# Shaping a minibinder against B1L550

The target was the protein with UniProt accession B1L550, or possibly one domain of it.

Target sequence: MRLPEELLERARDIHSEAPSHRIKLDRVGSFGLKVPVEFKGFLLLAEADVWVSLPEGRRGVDLSRQVEAIYELSNPPKDPFSLCREAAISLLEKLNYADSSGVSIRFDAPLQDGESLKYYGVEISSIASDEIINKIRVEILGMTACPCTAELIRAYKSSEIAATHTQRSLGILEVSTKAEHPDPDKLASIIERAMSSPLRTYTKRPDEGGLVIRSLSNARLAEDVVREMIHLFLEEFGHLPEDTHILAAVRSMESVHMHDIYAERSFSLDEIRKEISSH

Starting binder: SKVEIRFEGDDPWAFRWALEFMRELAKYYGAEVEYRLDGNRLTIKITGLPERIRRWLARLAEFLAERFGVEVEYRIEDKE

In silico complex, binder last:
Amino acid sequence: MRLPEELLERARDIHSEAPSHRIKLDRVGSFGLKVPVEFKGFLLLAEADVWVSLPEGRRGVDLSRQVEAIYELSNPPKDPFSLCREAAISLLEKLNYADSSGVSIRFDAPLQDGESLKYYGVEISSIASDEIINKIRVEILGMTACPCTAELIRAYKSSEIAATHTQRSLGILEVSTKAEHPDPDKLASIIERAMSSPLRTYTKRPDEGGLVIRSLSNARLAEDVVREMIHLFLEEFGHLPEDTHILAAVRSMESVHMHDIYAERSFSLDEIRKEISSH
Amino acid sequence: SKVEIRFEGDDPWAFRWALEFMRELAKYYGAEVEYRLDGNRLTIKITGLPERIRRWLARLAEFLAERFGVEVEYRIEDKE
């Protein structure tokens, strides 16, 4: 049933009233919106969240204005980083009672893999207030090989057997910075290079053999994959502002165990530099 | 509360993308989707989208048609 539109002129504007309990809210928004984005020549289906802060003296947010802000900017489709930042700014302009806004956009990014494509997860966000803080999280699968089992097998029949278990591992880099979003492909590359070997969409037997040999030659503990991710990140992105915050993590789906292994480190750039320079 | 979009052309990827997006958009709004694929013609009918979203979708359909080299026609019914 649809009610007559002329009733809108007679109804109270509930959103602009003061609430019974004068408590500010940090995030009030619309989540799970479908938006088209253009990324590296690909037209992708992305999912977006939009929100604003709500002062203690205002009862509700104009939710239709939030949705309109991102949809207006998303057509024609454009790159997700511009959409994210511009929508966050537009939310503050359109909803002038808010002192901050945020937009998140999630999509699967294509990555060239020989003659094929593979995909990795990306979530970006922009949080606008007096300044803009940009966040990006990248998740990509790689292959890890266990060095403990490799050493045990070597010791059992010394030079005659080179073997260990290999498994898929999910690598994670998350960056929060005042600078522009880091290139997600570079973050994905850092994760893959930290692993024992990348995963391929398609391999033939000679190529599969090479992948196995590479992973055995690069056997790494989950802890050392995280350390290598941090090392490579600092080489590539050490120029970012010193208060840039990073999370590096690995979840390893160990092939010989019923459970996963997890390793994680979060830090700011100035923190990690002091830590490294003290050794 | 209805929008009908008809694509005509030889681009199965474009049709699949358009249908997938419009089904996901409709799911978000709790709208109903009907479609028919007859060779080189895709017709999508959505019932229950807000007025601004119906107009927005028509503009996106024009973009898709230009991007993928297919023809598009649409009809928006604003009667409530």
């Amino acid at each position: 049933m649809r009610l007559p539109e002329e009733l809108l002129e007679r109804a109270r504007d509930i959103h602009s009233e003061a609430p019974s309990h004068r408590i500010k809210l940090d995030r009030v928004g619309s989540f799970g919106l479908k938006v088209p984005v253009e990324f590296k020549g690909f037209l992708l289906l992305a999912e977006a969240d939009v929100w604003v802060s709500l002062p203690e003296g205002r009862r509700g947010v104009d939710l239709s204005r939030q949705v309109e802000a991102i949809y207006e900017l998303s057509n024609p489709p454009k790159d997700p980083f511009s959409l994210c930042r511009e929508a966050a700014i537009s939310l503050l302009e359109k909803l002038n009672y808010a002192d901050s806004s945020g937009v998140s956009i999630r999509f699967d990014a294509p990555l060239q893999d020989g003659e094929s494509l593979k995909y990795y997860g990306v979530e970006i966000s922009s949080i606008a207030s007096d300044e803009i803080i940009n966040k990006i999280r990248v998740e990509i699968l790689g292959m890890t090989a266990c060095p403990c089992t490799a050493e045990l097998i070597r010791a059992y029949k010394s030079s005659e057997i080179a073997a260990t278990h290999t498994q898929r591992s999910l690598g994670i880099l998350e960056v929060s910075t005042k600078a522009e979003h880091p290139d997600p492909d570079k973050l994905a590359s850092i994760i893959e290079r930290a692993m024992s070997s990348p995963l391929r969409t398609y391999t033939k037997r000679p190529d599969e053999g090479g992948l196995v040999i590479r992973s055995l030659s690069n056997a790494r503990l989950a802890e050392d994959v995280v350390r290598e991710m941090i090392h490579l990140f600092l080489e590539e992105f050490g120029h970012l502002p010193e208060d840039t915050h990073i999370l590096a993590a690995v979840r390893s789906m160990e092939s010989v165990h019923m459970h996963d292994i997890y390793a994680e480190r979060s830090f700011s750039l100035d923190e990690i530099r002091k830590e490294i320079s003290s050794h | 509360s209805k929008v009908e979009i008809r694509f005509e052309g030889d681009d199965p990827w474009a049709f699949r993308w358009a249908l997938e997006f419009m089904r996901e958009l409709a799911k978000y709004y709790g709208a109903e989707v009907e479609y028919r694929l007859d060779g080189n013609r895709l017709t999508i009918k959505i019932t229950g989208l807000p007025e601004r979203i119906r107009r927005w979708l028509a503009r996106l359909a024009e973009f898709l048609a230009e991007r993928f080299g297919v023809e598009v026609e649409y009809r928006i019914e604003d009667k409530e």

All structures here were generated by a model, and all binding outcomes were predicted from them rather than measured.

## The two helices

Trial 1 made the binder replacements Trp13Ser, Glu20Met, Trp56Arg, Phe68Ile and Glu80Gln, and the result was a large predicted loss. Beforehand, the binder's Trp56, on the second helix, had rested against target Pro36, Tyr71 and Asn75, with hydrogen bonds to Asn75 and the Tyr71 backbone. Binder Phe68 and, faintly, Trp13 had met target Leu43, while Glu20 had met target Leu45 and Glu80 target Arg2. Afterwards, the model could not place the binder reliably. Stripping away so much aromatic surface was a plausible cause, but we could not blame any one replacement. The starting binder remained the parent sequence, the one on which the next trial was built.

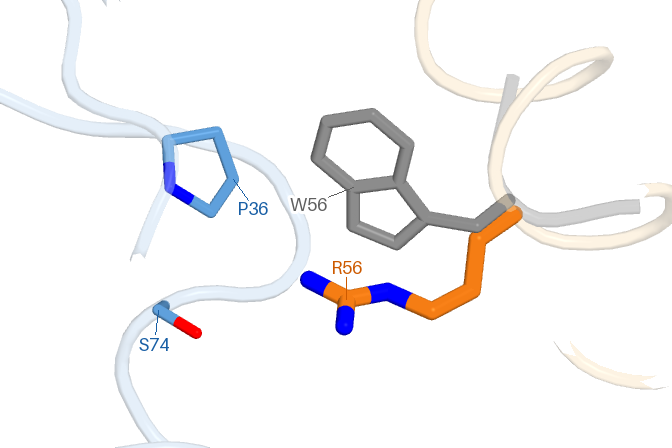
Trp56Arg near target Pro36 and Ser74, with the old binder laid onto the new pose, the old side chain in gray, the new one in orange and target residues in blue. In every panel, a dashed line is a polar contact in that particular model; only those that persist from model to model count as bonds in the text.

Trial 2 combined Lys27Gln, Thr47Glu, Leu60Phe, Phe63Tyr and Val70Ile, and by the model this binder was more likely to bind. Positions 27, 47 and 70 had no lasting contact with the target before or after, which turned our attention to the second helix. Leu60 had touched target Pro77, and the larger Phe60 reached Pro36 as well. Tyr63 kept the old ring's contacts with target Leu43, Pro76 and Pro77 and added a hydrogen bond to Glu38. Aromatic rings sit well against prolines, and tyrosine's hydroxyl suits a carboxylate, so either change might have helped. All five replacements entered the parent sequence.

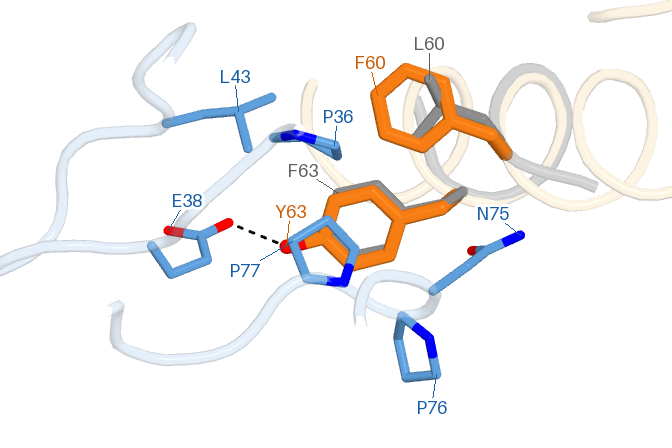
Phe63Tyr and Leu60Phe with target Pro36, Glu38, Leu43, Asn75, Pro76 and Pro77.

## Around target Tyr71 and Leu43

Trial 3 introduced Leu25Met, Glu47Thr and Arg54Lys, leaving predicted binding about the same. On the binder's first helix, Met25 lay against target Tyr71 as leucine had, apparently an even trade of hydrophobic side chains. Positions 47 and 54 stayed out of the interface, and the parent sequence was kept.

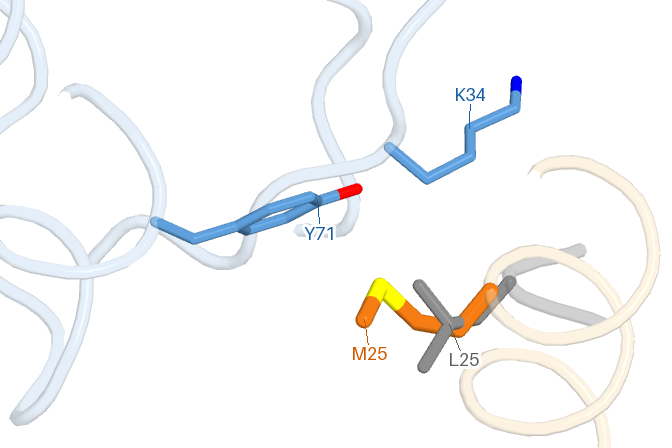
Leu25Met beside target Lys34 and Tyr71.

In trial 4, Trp13Tyr alone brought neither a predicted gain nor a loss. Either ring, on the first helix, only grazed target Leu43, which probably left little to win or lose. The replacement was not carried forward.

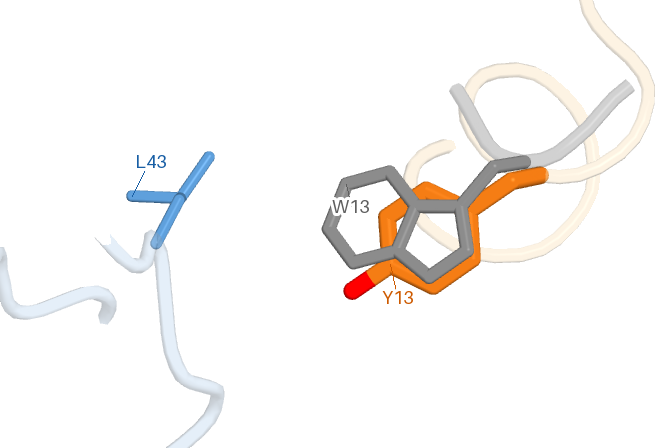
Trp13Tyr near target Leu43.

Trial 5, Ile53Phe, made the design less likely to bind, by the model. On the binder's second helix, Ile53 had just brushed target Tyr71, whereas phenylalanine pressed against Val67, Glu68 and Tyr71. Elsewhere, binder Trp17 lost touch with target Leu44. Perhaps the bulky ring shifted how the helices sat, but the added contacts did not explain the loss. Isoleucine stayed.

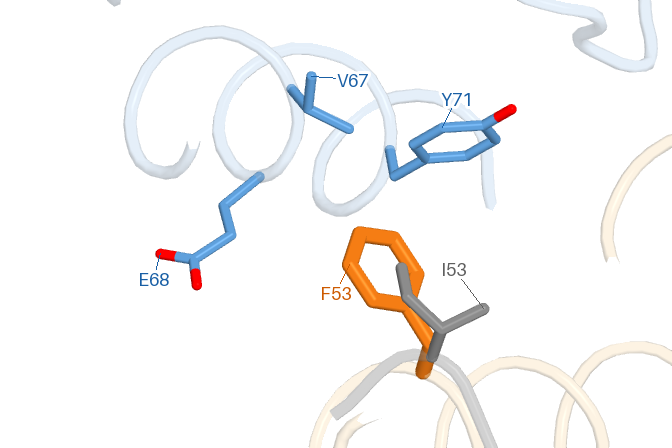
Ile53Phe with target Val67, Glu68 and Tyr71.

## The binder's periphery

Trial 6 repeated Glu47Thr and Arg54Lys on their own, and the prediction was essentially unchanged. Binder position 47, on the third strand, and position 54, on the second helix, made no persistent contact with the target in either form. That probably explained why even removing a charge mattered so little. Neither replacement was retained.

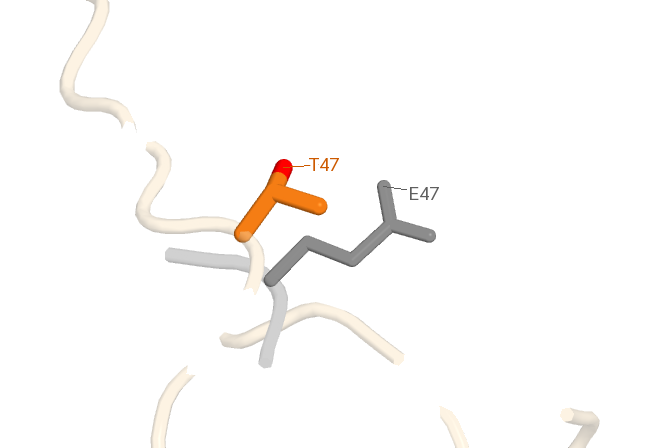
Glu47Thr, with no target residue close enough to be drawn.

## Along the target's strands

Trial 7 tested Glu24Tyr and produced a predicted gain. Glu24, on the binder's first helix, had leaned on target Lys34. Tyrosine kept that contact and formed hydrogen bonds to the Lys34 backbone and to target Tyr71. You might have expected glutamate to be the better partner for a lysine, but the two had shown no salt bridge. The ring probably offered a broader surface for the lysine's hydrocarbon stretch, with a hydroxyl to reach polar partners. Tyr24 joined the parent sequence.

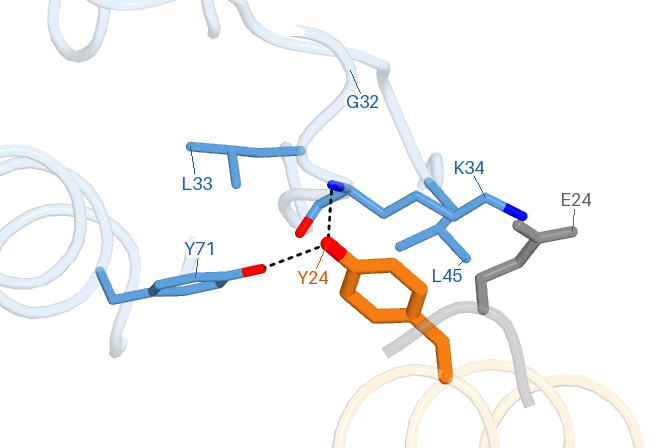
Glu24Tyr among target Gly32, Leu33, Lys34, Leu45 and Tyr71.

Trial 8 paired Tyr24Trp with Arg59Ser, and the model found binding about as likely as before. Binder Trp24 covered target Leu33 and Lys34 but lacked tyrosine's hydrogen bonds. On the second helix, Ser59 formed a hydrogen bond to target Asn75, which arginine had hardly reached. Either a large ring was enough at position 24, or the two changes offset each other. The parent sequence stood.

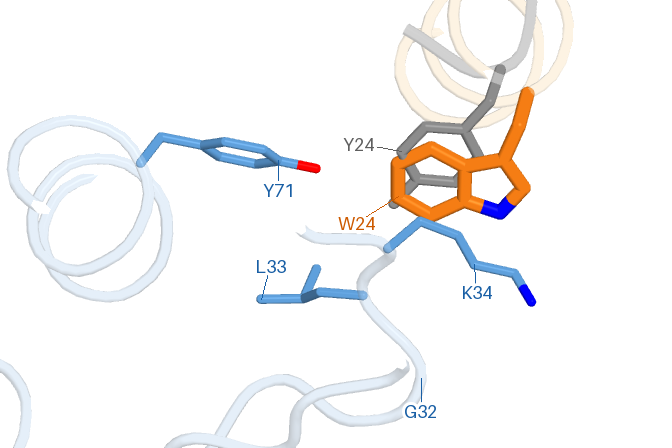
Tyr24Trp with target Gly32, Leu33, Lys34 and Tyr71.

Pro50Asp and Leu64Met, in trial 9, made no appreciable difference to predicted binding. Binder position 50, in a loop, skimmed target Arg2 either way. On the second helix, Met64 settled against target Leu43 more fully than leucine had, while neighbouring Tyr63 gained contact with that leucine and lost target Pro76. Packing seemed merely to have been redistributed, and both replacements were set aside.

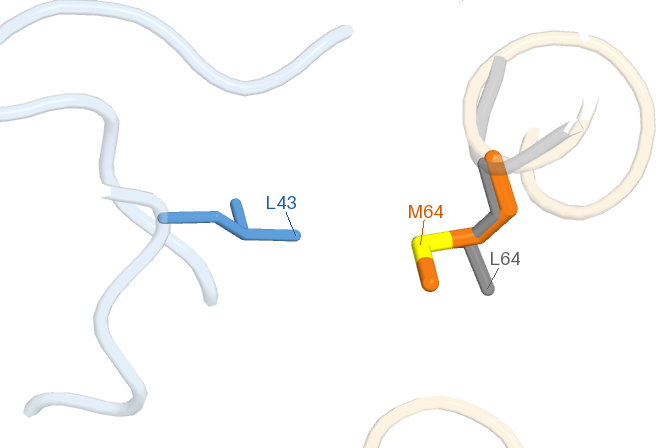
Leu64Met next to target Leu43.

Trial 10 brought Trp13Tyr and Leu25Met together, for a slight predicted gain. In this parent sequence, neither Trp13 nor Leu25 consistently touched the target. Now binder Tyr13 formed a hydrogen bond to the backbone of target Leu43, and the flexible Met25 reached target Tyr71. Both replacements had appeared in earlier trials without benefit, before Tyr24 arrived. The new setting or the pairing might have made the difference, and we could not divide the credit. Both were carried forward.

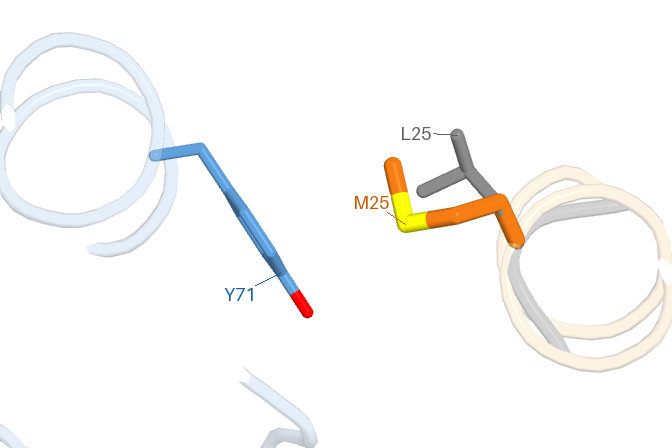
Leu25Met alongside target Tyr71.

Trial 11 made Arg67Phe and Phe68Tyr at the end of the second helix, and predicted binding held level. Binder Arg67 had formed a salt bridge with target Glu38 and a hydrogen bond to the Gly41 backbone. Phenylalanine exchanged these for nonpolar contact with target Phe42 and Leu43, while Tyr68 touched that leucine more lightly than Phe68 had. Binder Tyr63 also lost its hydrogen bond to target Glu38, and binder Glu20 gained a salt bridge to target Lys34. These changes may have cancelled out, and neither replacement was adopted.

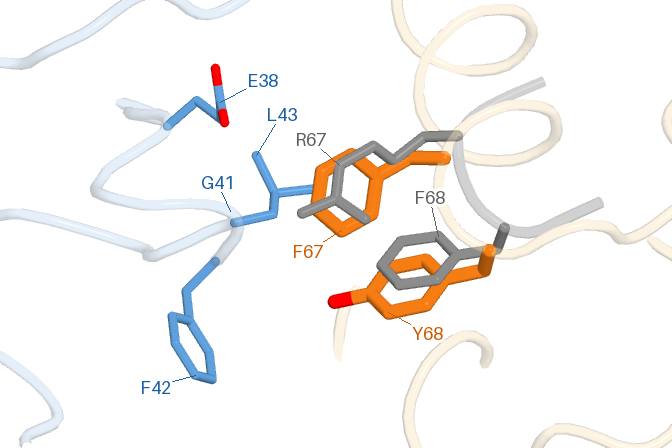
Arg67Phe and Phe68Tyr with target Glu38, Gly41, Phe42 and Leu43.

With Trp17Ile, in trial 12, the design became slightly more likely to bind, by the model. On the binder's first helix, Trp17 had spread across target Pro36, Leu43, Leu44 and Leu45 and formed a hydrogen bond to the Leu43 backbone. Isoleucine touched only Leu45, although binder Phe21 picked up target Lys34. The contacts alone did not account for the gain. One possibility was that a compact hydrophobic side chain let the helix sit more comfortably against the strands. Ile17 became part of the parent sequence.

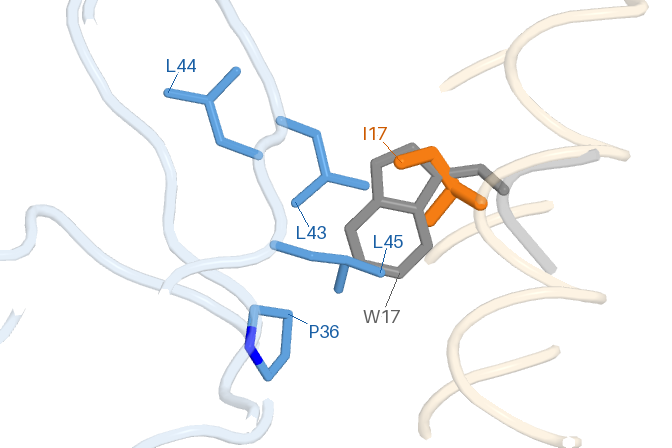
Trp17Ile with target Pro36, Leu43, Leu44 and Leu45.

## The target's prolines and the nearby helix

Trial 13 made the reversion Phe60Leu, and the predicted loss was large. Binder Phe60 had spanned target Pro36, on a strand, and Pro77, in a loop, whereas leucine held only Pro77. Other contacts shifted too, with binder Tyr24 losing its hydrogen bond to target Tyr71. This single replacement isolated position 60, suggesting that a ring bridging the prolines helped seat the whole binder and might have contributed in trial 2. Phenylalanine was retained.

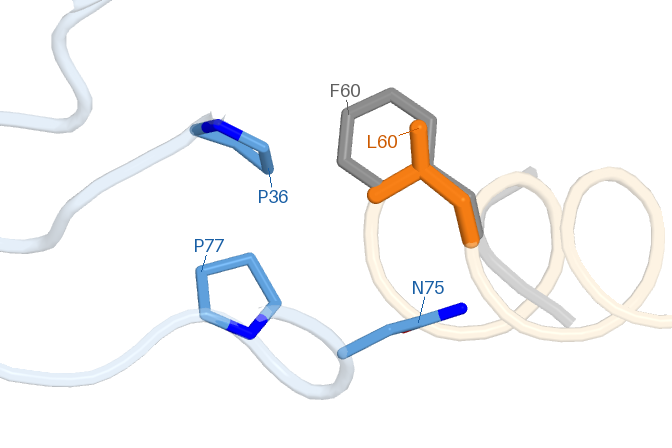
Phe60Leu near target Pro36, Asn75 and Pro77.

Trial 14, Met25Arg, gave a slight predicted loss. Like methionine, binder Arg25 lay against target Tyr71, and it added a salt bridge to Glu68. However, binder Tyr24 swapped its hydrogen bond with target Tyr71 for one with the Gly32 backbone, and binder Tyr28 left target Val67. The salt bridge perhaps failed to repay those shifts and the cost of drawing a charge partly out of water. Met25 stayed.

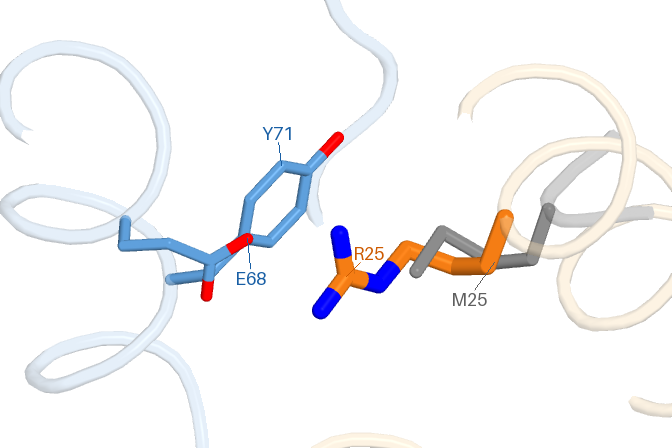
Met25Arg beside target Glu68 and Tyr71.

## The whole interface

The best design was the one from trial 12, carrying Trp13Tyr, Trp17Ile, Glu24Tyr, Leu25Met, Lys27Gln, Thr47Glu, Leu60Phe, Phe63Tyr and Val70Ile. By the model, it was far more likely to bind than the starting binder, and its interface was predicted with confidence.

Final binder: SKVEIRFEGDDPYAFRIALEFMRYMAQYYGAEVEYRLDGNRLTIKIEGLPERIRRWLARFAEYLAERFGIEVEYRIEDKE

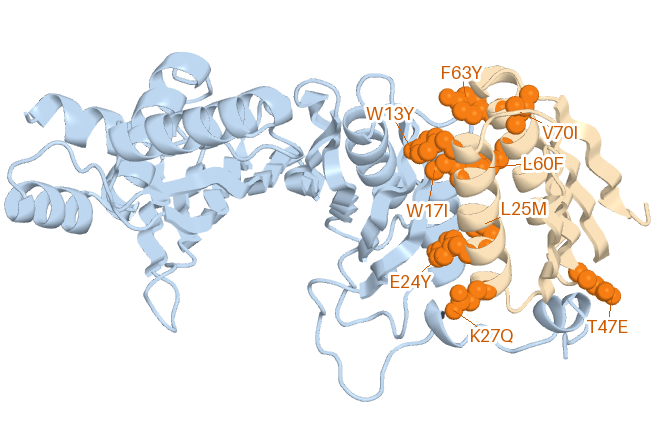
The whole final complex, with the target in pale blue, the binder in pale orange and side chains that differ from the start as orange spheres.

So what did this target want from a binder? On the second helix, the predictions most clearly favored phenylalanine at position 60, spanning target Pro36 and Pro77. Around it sat Trp56 against target Tyr71 and Asn75, Tyr63 and Arg67 as polar partners for target Glu38, and Phe68 against target Leu43. None of those four was tested alone, and a variant with phenylalanine at 67 fared about as well.

On the first helix, the predictions favored an aromatic ring at 24 beside target Lys34 and, more mildly, a compact hydrophobic residue at 17 against target Leu45. Tyr13 and Met25, taken together, added a little by reaching the target's Leu43 backbone and Tyr71. Binder Phe21, never varied, lay between the target's strands and its Tyr71.

The predictions argued against shrinking binder position 60 to leucine, enlarging 53 to phenylalanine, removing several interface aromatics at once and, less strongly, placing arginine at 25. An extra contact or salt bridge was no guarantee of a predicted gain, and each side chain had to be judged together with what happened to its neighbours.